The binder covers a helical surface of bacterial lipoprotein signal peptidase, where a patch of leucines and alanines is bordered by glutamates, a glutamine, a tyrosine and a histidine. All complexes here are computer models, and the binding outcomes drawn from them are predictions, not measurements.

Target: MKSESEMIAAVTQWVEDVVIGLNLCPFARKPQRAGLVRYQVSGARDEEALLADMAYECGLLAELPASELETTLIIVPGCLAAFEDYNQFLDLAEALIAHLGYTGEFQLASFHPDYQFAGTEPGDAENLTNRAPYPVLHLIREASIEKVLAHYPDPEAIPEHNIRRVSALSADERARLFPYLFGGHLSGG

Starting minibinder: MRRRRPGQSPAEDVPDLFFDLIKEELPDLSEEEVDALIEEFVRETGEPPTSRAALRRFLRFAEERRR

The two are predicted to dock like this:
Amino acid sequence: MKSESEMIAAVTQWVEDVVIGLNLCPFARKPQRAGLVRYQVSGARDEEALLADMAYECGLLAELPASELETTLIIVPGCLAAFEDYNQFLDLAEALIAHLGYTGEFQLASFHPDYQFAGTEPGDAENLTNRAPYPVLHLIREASIEKVLAHYPDPEAIPEHNIRRVSALSADERARLFPYLFGGHLSGG
Amino acid sequence: MRRRRPGQSPAEDVPDLFFDLIKEELPDLSEEEVDALIEEFVRETGEPPTSRAALRRFLRFAEERRR
């Protein structure tokens, strides 16, 4: 079992090397550099406990200004190890945001070691854009995204650019950037 | 009736979420009728309807009792 600090280190390294390093998310660099990203390991072993953790984290984002806490990654080592379960859970996560009254305030980005976009095969390179070392629920302020995208020349092309970027990686680059997929031991859910 | 109360903990939000989801699926039932069905469901199955799978099982249970 990896410690919480080891899990946070793995996700932080993924954010720095992949998300920021391959320029997959134009939002990520500034809050990471400013120390405004909260990395939180959830102890949840089931959906009920995970929803409770998510509700707590939404509450923190609602109470603190972006200058103190810009965005939160909830790291989920204890459940949702199967991508299908994780993907189905996202409907509940969205429903929770609405139930708490945060529609239009927070959005959710999703990451999973076995992430698979609809219409793809599991081995398709484009799935790498969302493959983190653990299941992750990423809570993002709508206002933060709006600020970044307002200055981005072609935000609608971001997914296509990301797919091209990860598809161009050599086998050696994939092994280096995704050691948890091509050489690392995965934590059990 | 499942308004978030001042000081309500995150753990209390989860059953309230599912109660609201159930009301959306069964809009003809009063809150008392939903509570009674939930109590019966827990009594018969041993699980609360606080996961996606349990919610689907609950909705099937509720429909069978209303036919």

The binder lays its first helix across the patch, while the start of its third helix and the preceding loop meet the edge around target Glu47 and Glu48.

Round 1, p.Asp13Glu/p.Phe18His, changes two first-helix residues: Asp13 rests on target Leu100, and Phe18 on Leu51 and Leu92. The pair is predicted to be severely damaging. No reliable binding pose emerges; a polar histidine probably suits those leucines poorly, though the swaps cannot be separated.

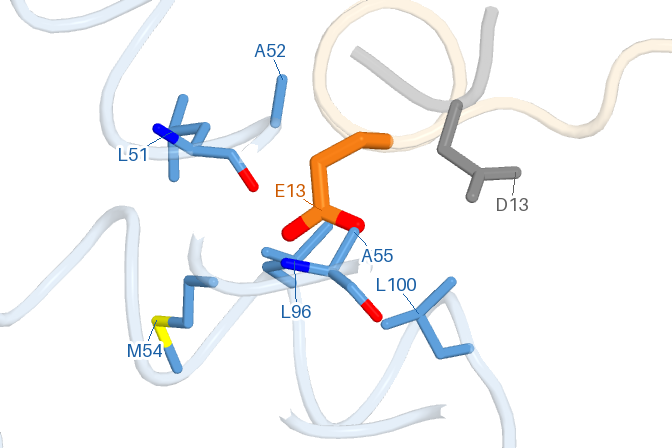
Binder p.Asp13Glu overlaid on the reference pose near target Leu96 and Leu100, with the old side chain gray, the new orange and target residues blue. These views use one predicted model apiece and draw its polar contacts as dashes; some don't hold up in repeat predictions, and the text doesn't count them.

In round 2, p.Phe18Ile/p.Thr50Ser replaces the same phenylalanine and the loop threonine that packs against and hydrogen-bonds to target Glu48. A much weaker binder is expected, with no dependable placement. Both swaps preserve chemical character, so shape and reach may matter.

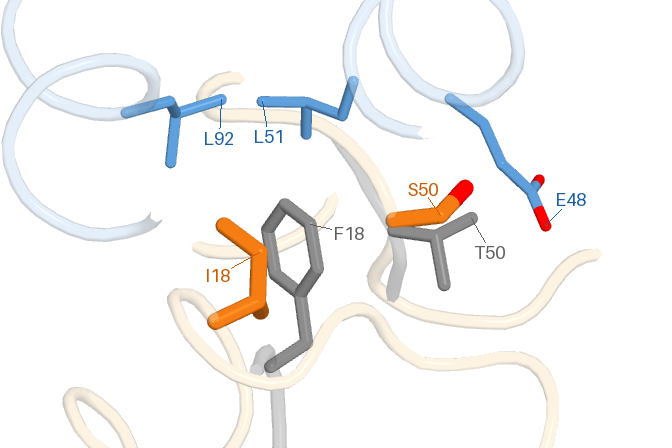
Binder p.Phe18Ile/p.Thr50Ser overlaid on the reference pose, with target Glu48, Leu51 and Leu92.

Round 3 brings p.Val14Arg/p.Arg56Tyr. First-helix Val14 sits against target Glu48, Leu51 and Ala52, while third-helix Arg56 grazes Gln88. This is predicted to be very harmful. The pose becomes uncertain, plausibly because a long, charged arginine cannot fit where valine sat.

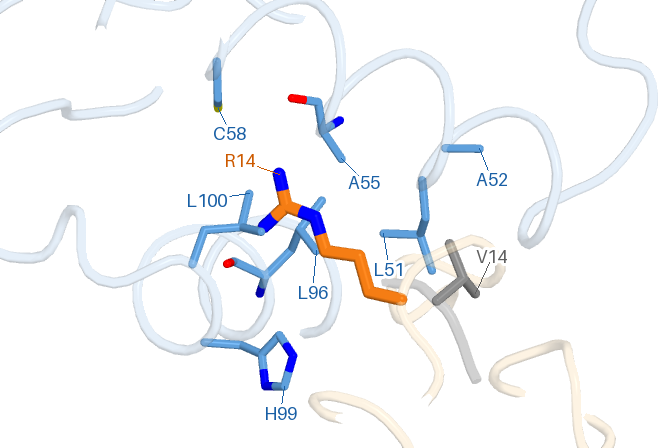
Binder p.Val14Arg overlaid on the reference pose, near target Leu51, Ala52 and Ala55.

Round 4 is p.Lys23Leu/p.Arg52Ser. First-helix Lys23 has no lasting target contact; Arg52, in the third helix, lies against target Gln88 and Leu92 and hydrogen-bonds through its backbone to Glu47. The pair is predicted to be advantageous and becomes the reference. Ser52 loses Leu92 but keeps the Gln88 contact and backbone bond, and adds a hydrogen bond to target Glu47. A small hydroxyl pairing with that carboxylate could explain the gain, although Leu23 may contribute.

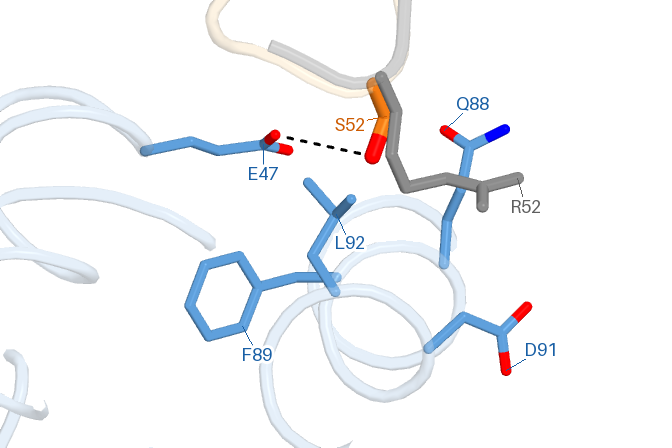
Binder p.Arg52Ser beside target Glu47, Gln88 and Leu92.

Round 5, p.Asp20Asn/p.Glu47Lys, alters first-helix Asp20, which hydrogen-bonds to target His99, and the binder's own Glu47, a loop residue without steady target contact. The variant is expected to be a stronger binder, and both swaps are carried forward. Asn20 retains the bond and Lys47 stays unengaged, while binder Arg4 now meets target Leu100 and binder Arg56 hydrogen-bonds to Gln88. Shedding negative charge may suit this acidic target, but neither swap is tested alone.

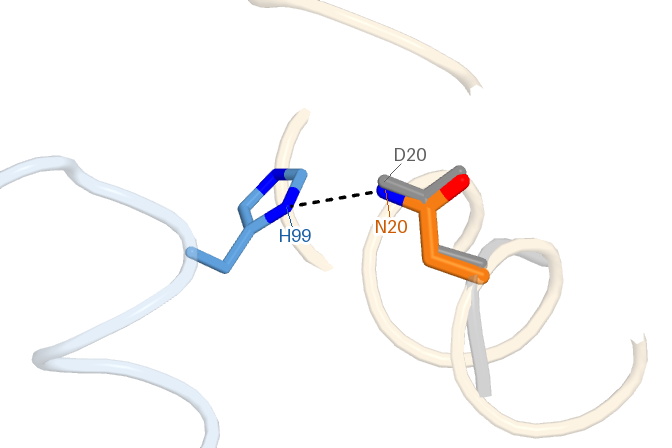
Binder p.Asp20Asn beside target His99.

In round 6, p.Val14Leu/p.Arg56Thr changes the valine over target Glu48, Leu51 and Ala52 and the arginine now bonded to Gln88. It is predicted to be highly damaging, leaving no trustworthy pose. Leucine may crowd a snug site, and threonine is probably too short to reach the glutamine.

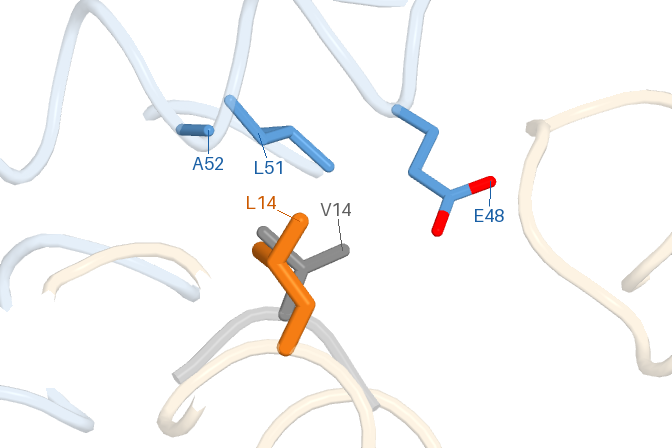
Binder p.Val14Leu with target Glu48, Leu51 and Ala52.

Round 7, p.Pro10Ile/p.Val14Thr, takes that valine together with first-helix Pro10, which nestles against target Ala52, Ala55 and Tyr56. Far weaker binding is expected. The placement is unresolved; threonine would put a hydroxyl among largely nonpolar contacts, and isoleucine lacks proline's compact ring.

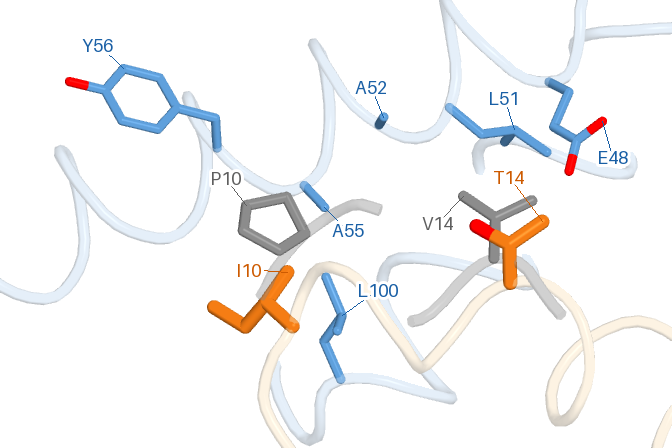
Binder p.Pro10Ile/p.Val14Thr with target Leu51, Ala52, Ala55 and Tyr56.

Round 8 tries p.Arg3Glu/p.Leu23Ala, in the opening loop and first helix, where neither residue steadily touches the target. It is predicted to be harmful. The replacements also stay unengaged, and binder Ser52 loses its contact with target Gln88. Direct contacts explain little here, though added negative charge may play a part.

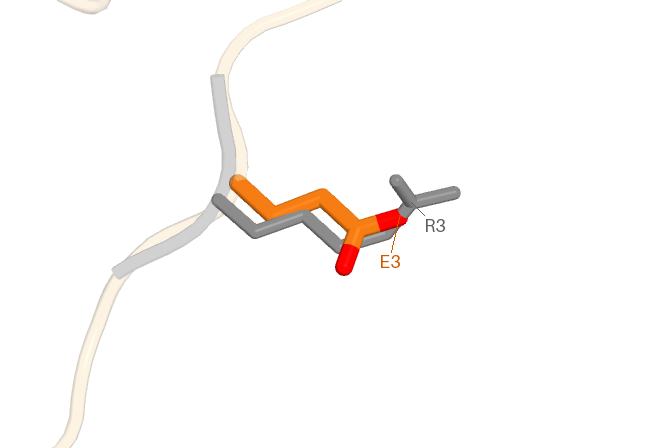
Binder p.Arg3Glu, with no target residue near enough to draw.

Round 9, p.Ser52Trp/p.Arg66Leu, replaces the serine bonded to target Glu47 and a third-helix arginine with no regular target partner. The combination is predicted to be strongly damaging and yields no credible pose. Tryptophan removes the hydroxyl, and its rigid bulk may fit worse than the flexible arginine once here.

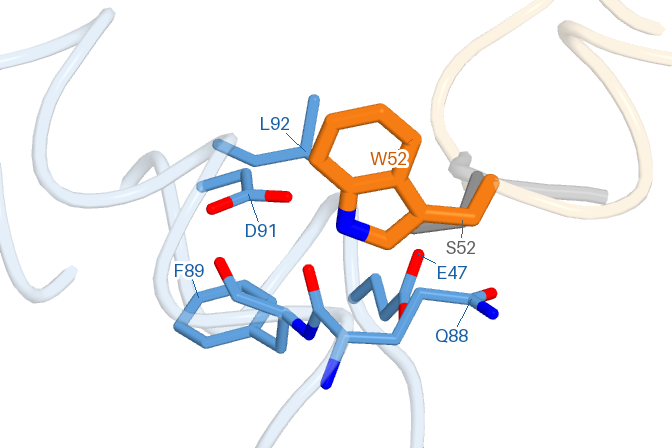
Binder p.Ser52Trp overlaid on the reference pose, near target Glu47, Gln88 and Leu92.

In round 10, p.Arg2Leu/p.Ser51Arg changes two loop residues: Arg2 brushes target His99, and Ser51 leans on target Glu47. A far weaker binder is expected, and its position is unsettled. Arginine might seem a natural partner for glutamate, but this loop position may need something small.

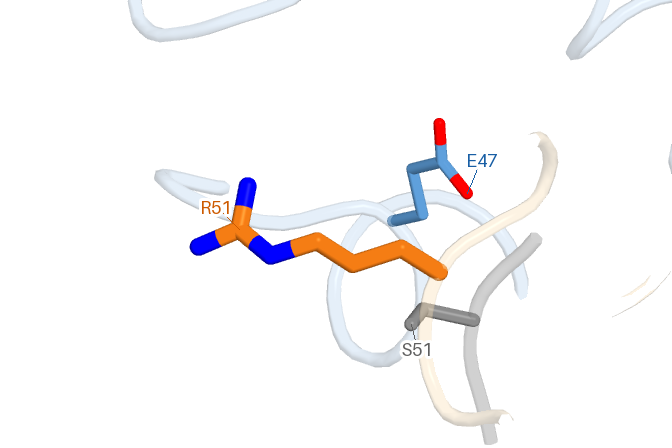
Binder p.Ser51Arg beside target Glu47.

Round 11 is p.Arg4Phe/p.Pro10Thr, involving the loop arginine on target Leu100 and the proline on Ala52, Ala55 and Tyr56. It is predicted to be very harmful. Neither new residue holds a steady contact; binder Ser9 now meets target Ala55, and binder Val14 loses Glu48. This suggests that the start of the helix has shifted.

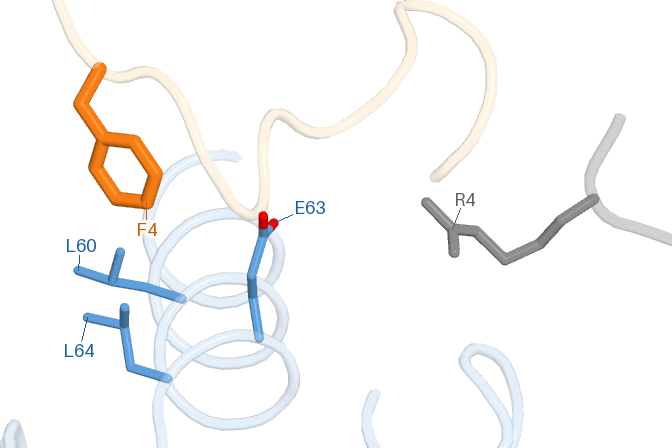
Binder p.Arg4Phe, with the old binder overlaid on the new pose, near target Leu60, Glu63 and Leu64.

Round 12 makes p.Leu17Val/p.Asn20Glu. First-helix Leu17 spans target Leu51, Ala95, Leu96 and His99, and Asn20 bonds to that histidine. The swaps are predicted to be severely damaging, with no reliable complex. Valine probably cannot bridge both target helices, and glutamate restores a negative charge on a longer arm.

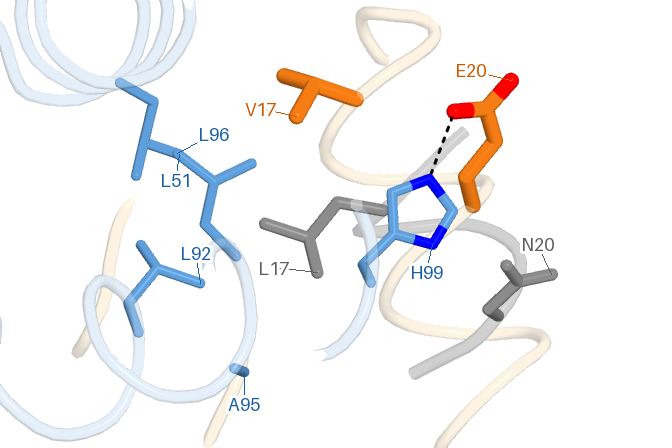
Binder p.Leu17Val/p.Asn20Glu with target Leu51, Ala95, Leu96 and His99.

Round 13, p.Asp13Val/p.Leu21Val, changes the aspartate on target Leu100 and a first-helix leucine that skims Leu92 and Ala95. It is predicted to be tolerated, about level with the reference, which stays. Val13 still meets Leu100 and Val21 grazes Ala95, while binder Pro10 loses target Ala55 and binder Ser52 loses Gln88. The charge at position 13 therefore looks dispensable.

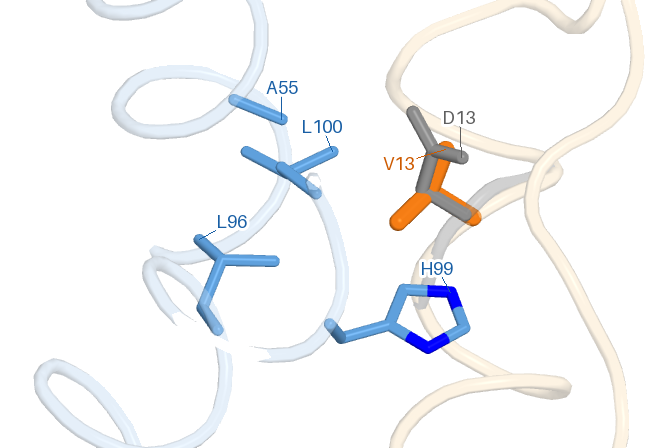
Binder p.Asp13Val with target Ala55, Leu96, His99 and Leu100.

In round 14, p.Pro10Ile/p.Asp13Phe revisits the proline beside target Tyr56 and the aspartate on Leu100. The variant is expected to bind much more weakly and cannot be placed with confidence. Proline loss again accompanies a steep fall, though phenylalanine may also be too large.

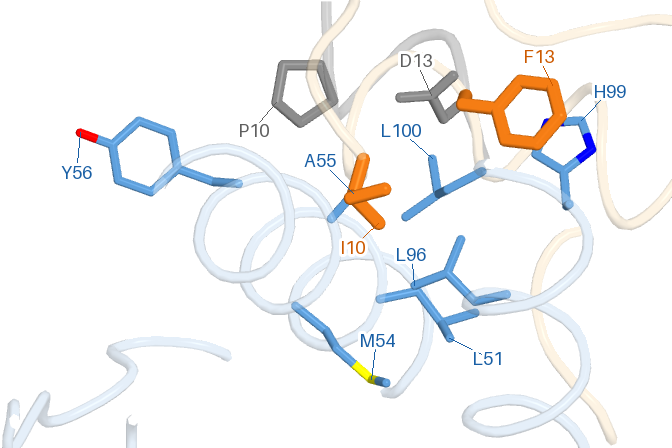
Binder p.Pro10Ile/p.Asp13Phe overlaid on the reference pose, near target Ala55, Tyr56 and Leu100.

Round 15, p.Ser51Asn/p.Arg56Ala, alters the serine against target Glu47 and the arginine bonded to Gln88. This is predicted to be highly harmful, and the pose is indeterminate. Alanine cannot make the side-chain bond, and asparagine may crowd the loop.

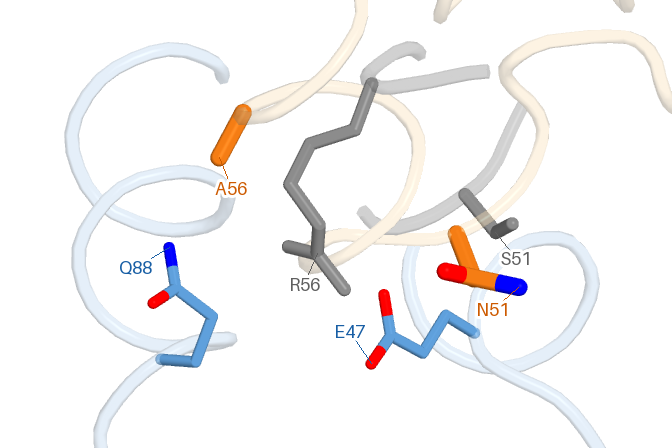
Binder p.Ser51Asn/p.Arg56Ala with target Glu47 and Gln88.

Round 16, p.Val14Ala/p.Phe18His, replaces two residues that share target Leu51. A much weaker binder is expected, without a convincing pose. Alanine likely leaves a gap, while histidine brings polarity to the leucine patch.

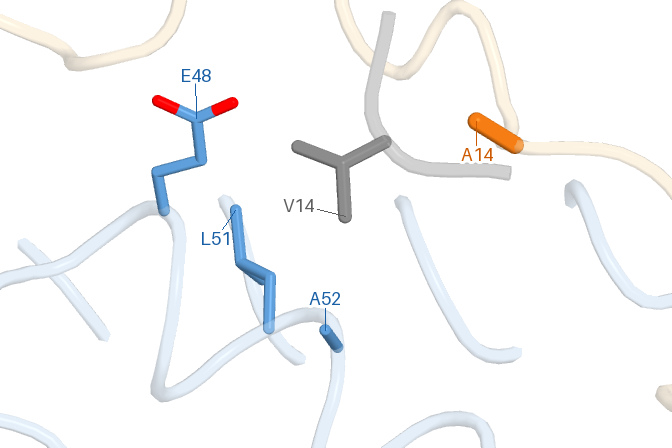
Binder p.Val14Ala overlaid on the reference pose, with target Glu48, Leu51 and Ala52.

The best design is the round 5 reference, p.Asp20Asn/p.Lys23Leu/p.Glu47Lys/p.Arg52Ser, which has a confidently modelled interface and is expected to be a far stronger binder than the start.

Final sequence: MRRRRPGQSPAEDVPDLFFNLILEELPDLSEEEVDALIEEFVRETGKPPTSSAALRRFLRFAEERRR

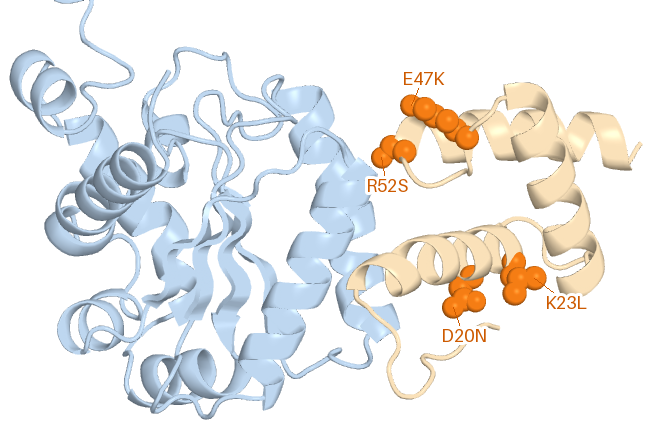
The final complex, with the target pale blue, the binder pale orange and side chains that differ from the start as orange spheres.

The predictions favor a closely fitted nonpolar face on the binder's first helix: Pro10 against target Ala52, Ala55 and Tyr56, Val14 against Leu51 and Ala52, and Leu17 and Phe18 bridging the two target helices. Around it they favor polar partners: binder Asn20 for target His99, Thr50 for Glu48, small serines at 51 and 52 for Glu47, and a long Arg56 for Gln88. Binder Arg4 and either aspartate or valine at 13 cover target Leu100. Because every swap comes paired, these preferences remain inferences, but the models argue against resizing the nonpolar core or making it polar, adding bulk at 51 or 52, and making the binder more negative.